# Reading an antibody interface on a GSKIP domain-containing protein

The surface that this antibody Fv covers on its target, a bacterial GSKIP domain-containing protein, consists of a short loop near the N terminus, the strands around it and parts of nearby helices. It mixes prolines and aliphatic side chains with polar and charged ones.

Target sequence: MRHVADIPHPDMKLTLLAWNGKYLLKCEQGSLEQTYKVSEMDLLGSDAELPKLLDDAFVAAVLRRFAEMRADFAAALERQDLV

Starting antibody: VH: EVTLKESGPALVKPTQTLTLTCTFSGFSLSTEFIGAGWIRQPPGKALEWLANIYTPSKNRYNPSLKNRLTISKDTSKNQVVLTMTNMDPVDTATYYCARIRWPALAVWGQGTMVTVSS VL: DIQMTQSPSSLSASVGDRVTITCLASEDIYDQLAWYQQKPGKAPKLLIYAADNLESGVPSRFSGSGSGTDYTLTISSLQPEDFATYYCQQSLNGLYTFGGGTKVEIK

A model of the two together, with the target as the first chain:
């Protein structure tokens, strides 16, 4: 697995990776993680263009998903009396 | 290995503007992304966060100091720059820069002592 | 603004002791908490990030735990090099706040 870039963001950790003919955009916030994969062969341009995916609209969607994921996981833990 | 070094005046008079630079080694701001922050520590006191820069358009400032602070990158000099206006003797502290790895400050410079007095 | 209340402000301990330091946030910070060690005249060093992740090169006797508003740093068996001041720091919304610090001294 090759590390391509760290992309600094105030609300989450963003890492761009290359693995097995794919690019991976890894988004991390605490104990939660979202990973987006795309084939290198399906991309127009080079991996220097991949940070453009992190526009305001996509970032907002990722953060919204983290909020939903956090709420759902917390509720699941509470339903089972694990917290 | 990425290292950071703070530089700036050791002595500043009240009301003057402080400019501090954080110089990176082992890393190029012109070809790579990096987040950096500034933190200060008055003698014998706790750490106080000042500002973070992620991109030229994504900065965060300590709300109690935001009107006095500006943080920027100078990629041609491999530097992050902090400007703090209207200095006062209570601003006497050691000033640190640090590399951000969300949600924390992963690598710190050695610090530079800034004294504010007449 | 999020306040971080760190306790105790100081403690005395012997080599081999289990040491526990607590940080309370004024609101939920969603595990966005870091712990730092600082020795006199030196810059802080990152120990734990995102509440419970051990930074590379940090000894395994250090551990972080907690969630929500309550977070804890534990040193399972205190060593001579662990006598220092420890700080917590929250990063919610990209606005950092440090705790007041805990000085760990030789008994």
């Amino acid at each position: 697995m090759r590390h391509v870039a760290d992309i600094p963001h105030p609300d989450m950790k963003l890492t761009l990776l290359a693995w097995n003919g794919k690019y991976l955009l890894k988004c991390e916030q605490g104990s939660l993680e979202q990973t987006y994969k795309v084939s290198e062969m399906d991309l127009l341009g080079s991996d220097a263009e991949l940070p453009k995916l992190l526009d305001d609209a996509f970032v907002a969607a990722v953060l919204r998903r983290f909020a939903e994921m956090r709420a759902d996981f917390a509720a699941a833990l509470e339903r089972q009396d694990l917290v | 290995e990425v290292t950071l070094k703070e530089s700036g005046p050791a002595l500043v008079k009240p009301t003057q503007t402080l400019t501090l630079t954080c110089t990176f080694s082992g890393f190029s701001l012109s070809t790579e992304f990096i987040g950096a922050g500034w933190i200060r520590q008055p003698p014998g006191k706790a750490l106080e966060w000042l500002a973070n820069i992620y991109t030229p358009s994504k900065n965060r400032y300590n709300p109690s100091l935001k009107n006095r602070l500006t943080i920027s990158k100078d990629t041609s000099k491999n530097q992050v720059v902090l400007t703090m206006t209207n200095m006062d003797p209570v601003d006497t502290a050691t000033y640190y820069c640090a590399r951000i790895r969300w949600p924390a400050l992963a690598v710190w410079g050695q610090g530079t002592m800034v004294t504010v007095s007449s | 603004d999020i306040q971080m209340t760190q306790s105790p402000s100081s403690l005395s301990a012997s080599v081999g002791d289990r040491v526990t330091i607590t940080c309370l946030a004024s609101e939920d910070i969603y595990d966005q908490l870091a712990w730092y060690q600082q020795k006199p005249g030196k810059a802080p060093k990152l120990l734990i990030y995102a509440a419970d992740n051990l930074e590379s090169g940090v000894p395994s006797r250090f551990s972080g735990s907690g969630s929500g508003t309550d977070y804890t740093l534990t040193i399972s068996s205190l060593q001579p090099e662990d006598f220092a001041t420890y700080y917590c720091q929250q990063s919610l919304n990209g606005l950092y706040t440090f705790g007041g610090g805990t000085k760990v001294e030789i008994k």

Antibody residues are marked heavy or light and are numbered sequentially along each chain. All other residues belong to the target. Each variant is compared with the parent sequence, meaning the best design so far. The structures and binding effects described here may be plausible, but all are computed and none is measured.

## 1. Heavy Y54A

The starting antibody cannot be placed reliably on the target, so heavy Tyr54 in CDR-H2 has no known contacts. What does trimming it to alanine do?

The variant ranks lower, and tyrosine stays. Its placement is just as uncertain, so no contact explains the drop.

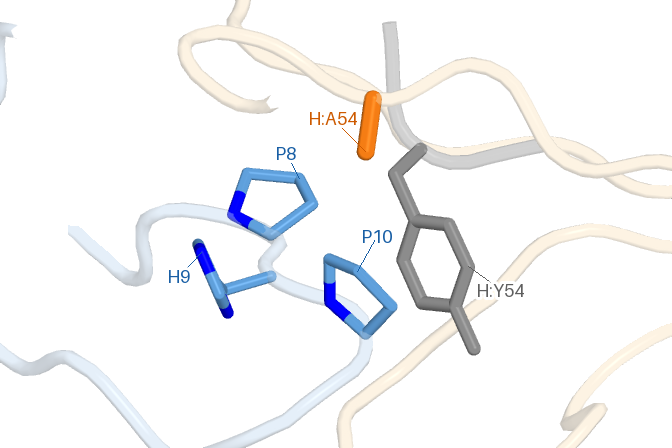
Heavy Y54A is shown with Pro8, His9 and Pro10, with the old side chain gray, the new one orange and the target's residues blue. Dashes in these pictures mark polar contacts in a single prediction; the text goes by what most predictions agree on, which may be fewer bonds.

## 2. Heavy G35A+P56M

Heavy Gly35 in CDR-H1 and heavy Pro56 in CDR-H2 likewise have no dependable contacts. How do alanine and methionine fare in their places?

Together they rank higher, and the variant becomes the parent sequence. The antibody now takes a defined position, with heavy Ala35 against Pro8 and heavy Met56 against Ile7 and Pro51. These nonpolar contacts may help, but this comparison cannot separate the two mutations.

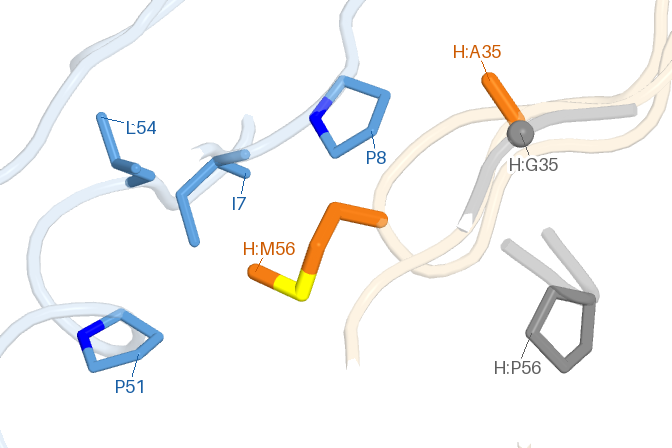
Heavy G35A+P56M appears with target Ile7, Pro8, Pro51 and Leu54, the old antibody overlaid on the new pose.

## 3. Heavy A35G

Heavy Ala35 rests its methyl group on Pro8. What follows when it reverts to glycine?

The reversion ranks far higher and is carried forward. Heavy Gly35 only grazes Pro8, which suggests that the methyl group crowds the site or restricts the backbone. Heavy P56M is now the only difference from the start, so it earns the credit for the gain over that design.

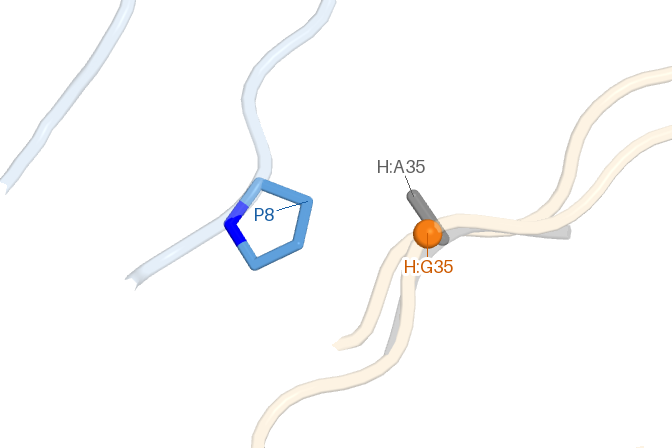
Heavy A35G is drawn beside target Pro8.

## 4. Heavy S57Y

Heavy Ser57 in CDR-H2 touches Pro10. How does the much larger tyrosine compare?

Tyrosine ranks higher and joins the parent sequence. It lies against Ile7, Pro8, His9, Pro10, Leu14 and Val59, and hydrogen-bonds to the backbone of target Leu54. The backbone of light Gly94 also gains a hydrogen bond to Asp11. The ring probably fills a largely nonpolar patch beyond serine's reach, while its hydroxyl finds a polar partner.

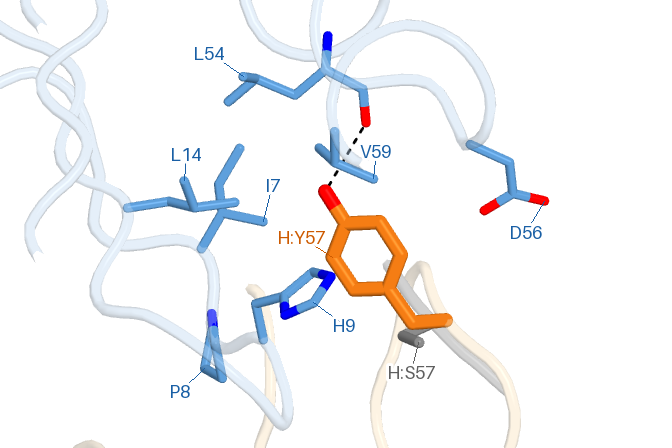
Heavy S57Y is shown among target Ile7, Pro8, His9, Leu14, Leu54, Asp56 and Val59.

## 5. Heavy R60Y + light N93R

Heavy Arg60 in CDR-H2 leans on Pro10, and light Asn93 in CDR-L3 just brushes Asp11. What comes of changing them to tyrosine and arginine?

The ranking hardly moves, and neither mutation is kept. Heavy Tyr60 still meets Pro10, while light Arg93 only brushes Asp11 and forms no salt bridge despite its opposite charge. Heavy Trp102 loses its hydrogen bond to the Asp11 backbone, with no evident net cost.

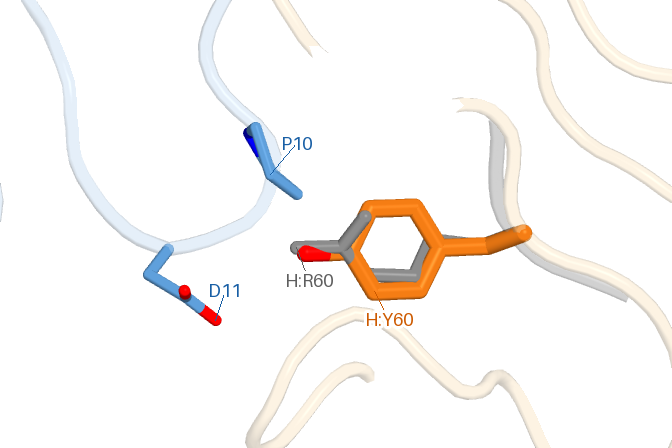
Heavy R60Y appears beside target Pro10 and Asp11.

## 6. Heavy G35I

Heavy Gly35 scarcely reaches Pro8. What happens with isoleucine there?

This variant ranks far lower and is dropped. The antibody no longer has a reliable position on the target. As with alanine, the likely trouble is too little room for a side chain.

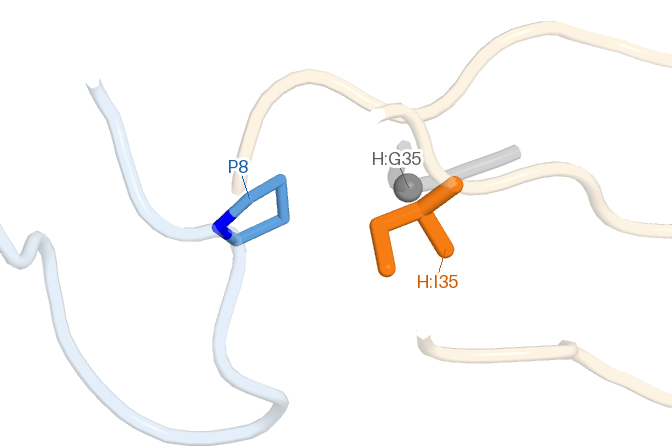
Heavy G35I is shown next to target Pro8.

## 7. Heavy W102M

Heavy Trp102 in CDR-H3 contacts Pro10, Asp11, Met12, Lys13 and Gln29, and hydrogen-bonds to the backbones of Pro10 and Asp11. How does methionine do in its place?

Methionine ranks far lower, so tryptophan remains. Of those interactions only the contact with Lys13 survives, and the antibody shifts on the target. A thin, flexible chain apparently cannot replace the broad indole ring and its hydrogen-bond donor.

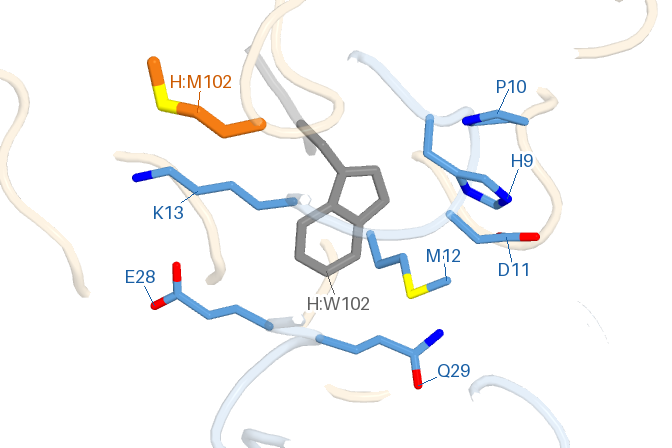
Heavy W102M is drawn with target His9, Pro10, Asp11, Met12, Lys13, Glu28 and Gln29.

## 8. Heavy Y54R

In the parent sequence, heavy Tyr54 lies along Pro8, His9 and Pro10. What is the effect of arginine?

The design ranks far lower and is set aside. With no trustworthy placement, its contacts are unknown. Proline rings pair well with aromatic faces, and a mobile, charged side chain is probably a poor substitute.

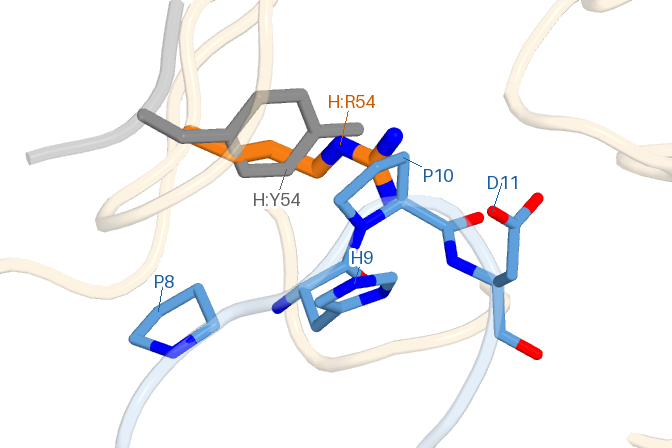
Heavy Y54R is overlaid on the parent's pose, with target Pro8, His9, Pro10 and Asp11.

## 9. Heavy I34L

Heavy Ile34 in CDR-H1 makes only glancing contact with Pro8. Where does its isomer leucine rank?

It ranks about level with the parent sequence, which keeps isoleucine. Leucine touches Pro8 just as lightly, so the branching of this side chain seems to matter little to the interface.

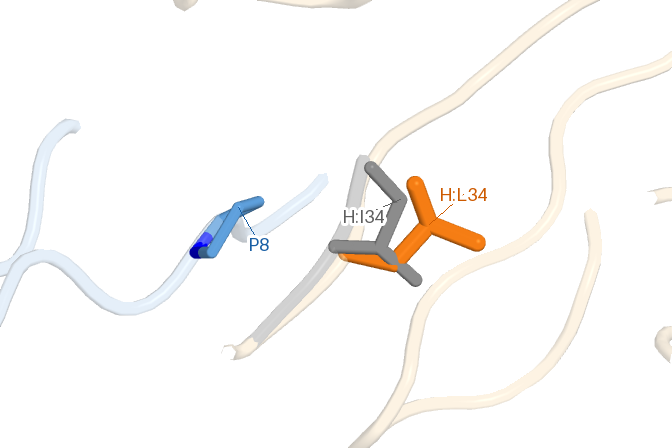
Heavy I34L appears near target Pro8.

## 10. Heavy Y54N

Heavy Tyr54 covers the loop from Pro8 to Pro10. How does asparagine fare there?

Asparagine ranks far lower and is not adopted. The antibody cannot be placed with confidence. A short amide can form hydrogen bonds, but it presumably lacks the flat surface that tyrosine offers the prolines.

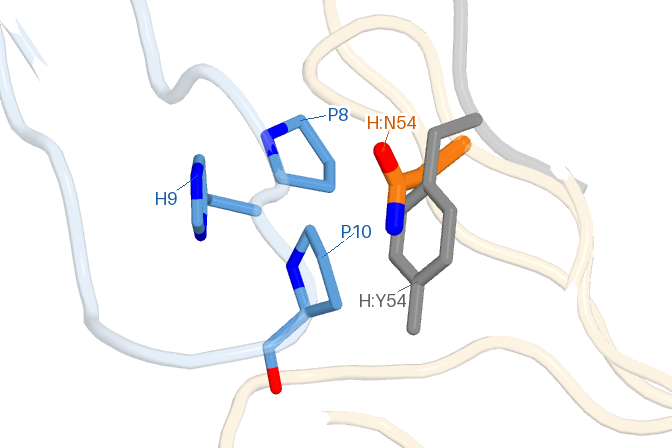
Heavy Y54N is superimposed on the parent's pose beside target Pro8, His9 and Pro10.

## 11. Heavy G35T

Heavy Gly35 sits at the edge of contact with Pro8. What does threonine bring?

The result ranks far lower, and glycine stays. Heavy Thr35 presses on Pro8, heavy Phe33 trades its contact with Ala5 for one with Pro8, and heavy Trp102 loses its hydrogen bond to the Asp11 backbone. Alanine, isoleucine and threonine all trail glycine, suggesting that added bulk here disturbs the fit whatever its polarity.

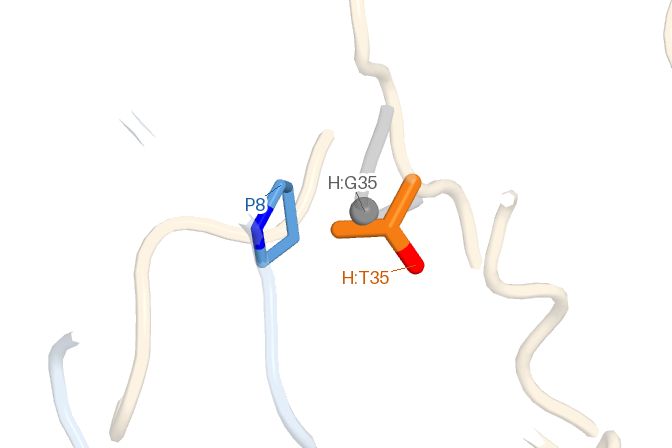
Heavy G35T is drawn with target Pro8.

## 12. Heavy Y57G

Heavy Tyr57 spans Ile7 through Pro10, Leu14 and Val59, and bonds to the backbone of target Leu54. What happens when glycine replaces it?

Glycine ranks far lower, leaving the parent sequence unchanged. It retains only a faint touch on Pro10, and light Gly94 loses its hydrogen bond to Asp11. Heavy Met56 gains contact with target Leu54 and heavy Arg60 forms a salt bridge with Asp11, but these evidently do not make up for the missing ring.

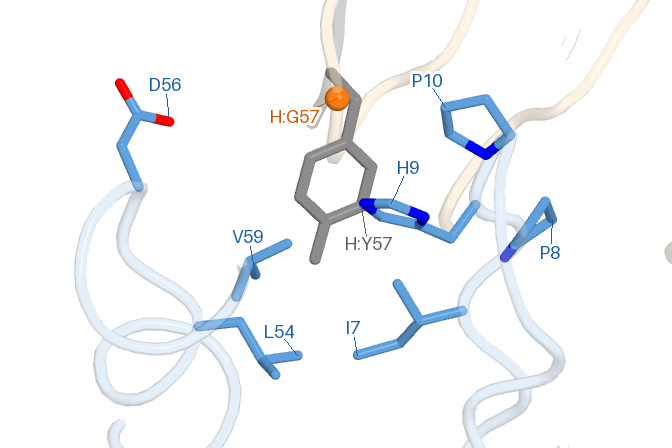
Heavy Y57G is shown with target Ile7, Pro8, His9, Pro10, Leu54, Asp56 and Val59.

## 13. Heavy Y54I

Heavy Tyr54 rests against Pro8, His9 and Pro10. How does the aliphatic isoleucine compare?

It ranks far lower and is discarded. No dependable binding position emerges. Hydrophobic character alone therefore seems insufficient, and the shape of the ring is the likelier requirement.

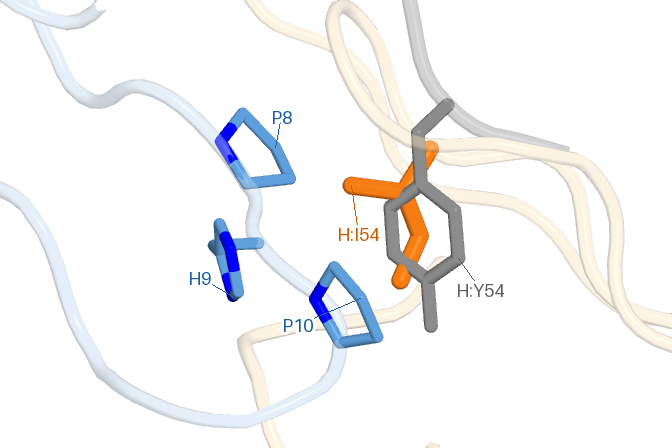
Heavy Y54I is laid over the parent's pose with target Pro8, His9 and Pro10.

## 14. Heavy Y57M

Heavy Tyr57 reaches across Ile7 through Pro10 to Leu14, Val59 and the backbone of target Leu54. What does methionine do at this position?

The variant ranks far lower, so tyrosine is retained. Heavy Met57 touches only His9 and Pro10. The hydrogen bond to target Leu54 is gone, as is the one between light Gly94 and Asp11. A long nonpolar chain is apparently not enough, though the roles of the ring and the hydroxyl cannot be separated here.

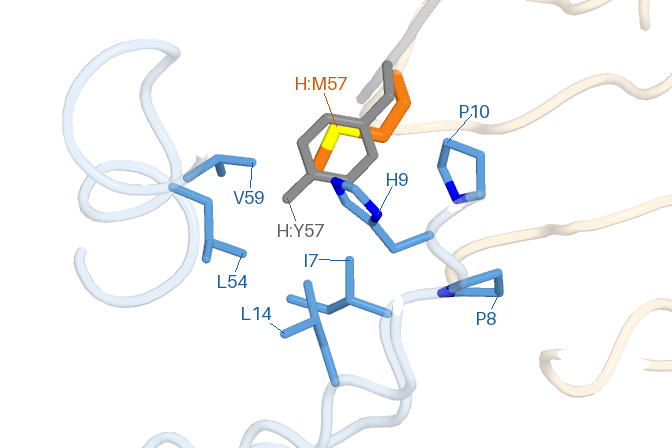
Heavy Y57M appears among target Ile7, Pro8, His9, Pro10, Leu14, Leu54 and Val59.

## 15. Heavy F33I+R60I

Heavy Phe33 in CDR-H1 sits on Ala5, Ile7 and Pro51, while heavy Arg60 meets Pro10. What if both become isoleucine?

The pair ranks far lower and is not carried forward. Heavy Ile33 keeps Ile7 and Pro51 but misses Ala5, heavy Ile60 still meets Pro10, and heavy Tyr57 loses Leu14. Thinner coverage of the nonpolar surface may be responsible, but neither mutation can be blamed individually.

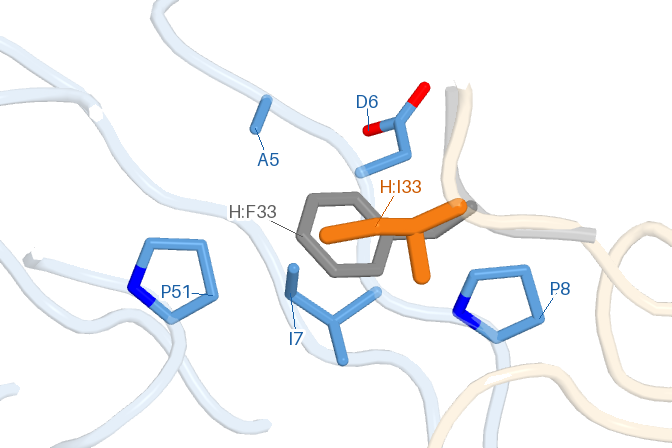
Heavy F33I is drawn with target Ala5, Asp6, Ile7, Pro8 and Pro51.

## 16. Heavy Y54W

Heavy Tyr54 contacts Pro8, His9 and Pro10. Where does tryptophan place the design?

Tryptophan ranks lower and is not kept, although it costs less than arginine, asparagine or isoleucine. It holds the same loop contacts, while heavy Phe33 gains Pro8 and heavy Tyr57 loses Leu14. An aromatic face seems to preserve the arrangement, but the larger ring may nudge its neighbors.

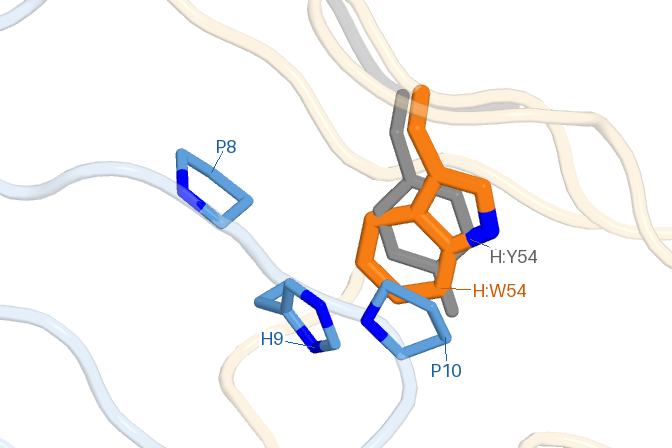
Heavy Y54W is shown beside target Pro8, His9 and Pro10.

## 17. Heavy F33Y

Heavy Phe33 covers Ala5, Ile7 and Pro51. What does adding a hydroxyl to its ring do?

The ranking is essentially unchanged, and phenylalanine stays. Heavy Tyr33 touches the same residues, and heavy Met56 picks up target Leu54. The shared ring probably does the work, with the hydroxyl simply tolerated.

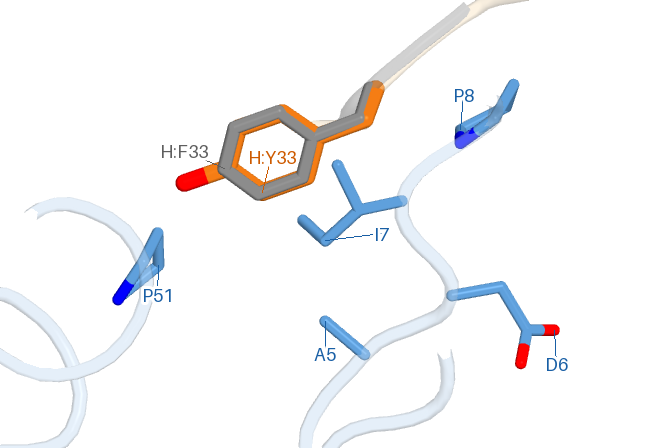
Heavy F33Y appears with target Ala5, Asp6, Ile7, Pro8 and Pro51.

## 18. Light Y30L

Light Tyr30 in CDR-L1 lies against Arg70 on a target helix. How does leucine fare?

Leucine ranks about the same, and the parent sequence stands. It still contacts Arg70, so this spot does not appear to need an aromatic ring. Heavy Trp102 loses its hydrogen bond to the Asp11 backbone, suggesting, as in variant 5, that this bond is dispensable.

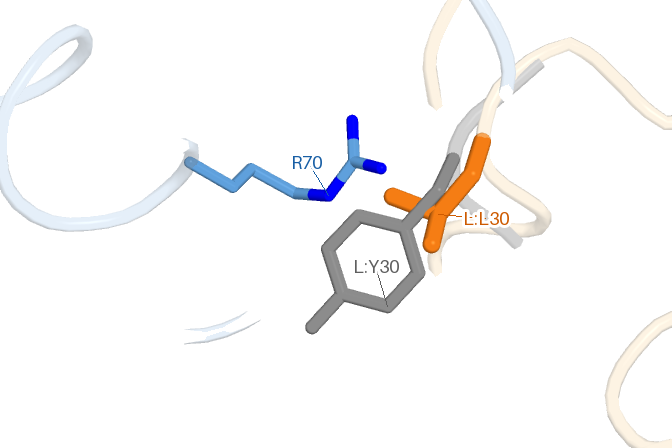
Light Y30L is drawn next to target Arg70.

## The best design

The best design is variant 4, which carries heavy P56M+S57Y and ranks far higher than the starting antibody. Its interface is predicted with moderate confidence.

Final sequence: VH: EVTLKESGPALVKPTQTLTLTCTFSGFSLSTEFIGAGWIRQPPGKALEWLANIYTMYKNRYNPSLKNRLTISKDTSKNQVVLTMTNMDPVDTATYYCARIRWPALAVWGQGTMVTVSS VL: DIQMTQSPSSLSASVGDRVTITCLASEDIYDQLAWYQQKPGKAPKLLIYAADNLESGVPSRFSGSGSGTDYTLTISSLQPEDFATYYCQQSLNGLYTFGGGTKVEIK

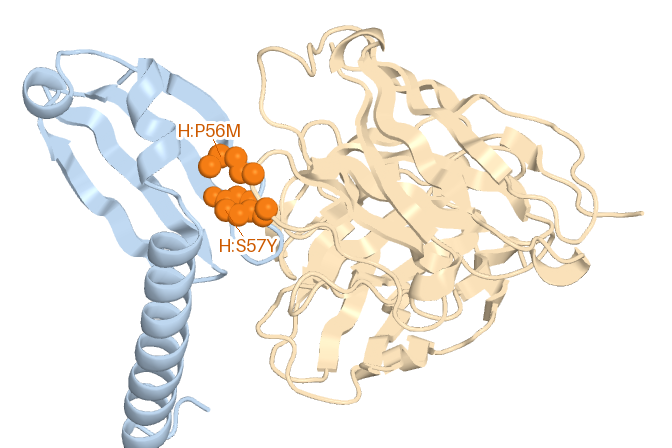
The whole final complex shows the target in pale blue, the antibody in pale orange and the side chains that differ from the start as orange spheres.

## What this target wants from a binder

The predictions favor aromatic side chains from the heavy chain gathered around the target loop from Pro8 to Met12. Tyrosine is preferred at heavy 54, along the prolines, and at heavy 57, where it also reaches Leu14, Val59 and the backbone of target Leu54. Tryptophan at heavy 102 covers Pro10 through Lys13 and bonds to the loop's backbone. Beside the loop, the nonpolar patch at Ile7 and Pro51 suits methionine at heavy 56 and either phenylalanine or tyrosine at heavy 33.

Heavy 35 does best as glycine, even though a side chain there can add contact. Heavy 34 and light 30 accept leucine, and heavy 60 and light 93 tolerate a joint change to tyrosine and arginine.

For predicted binding, the changes to avoid are adding bulk at heavy 35, removing the aromatic ring at heavy 54, 57 or 102, enlarging it at heavy 54, and placing isoleucine at heavy 33 and 60 together.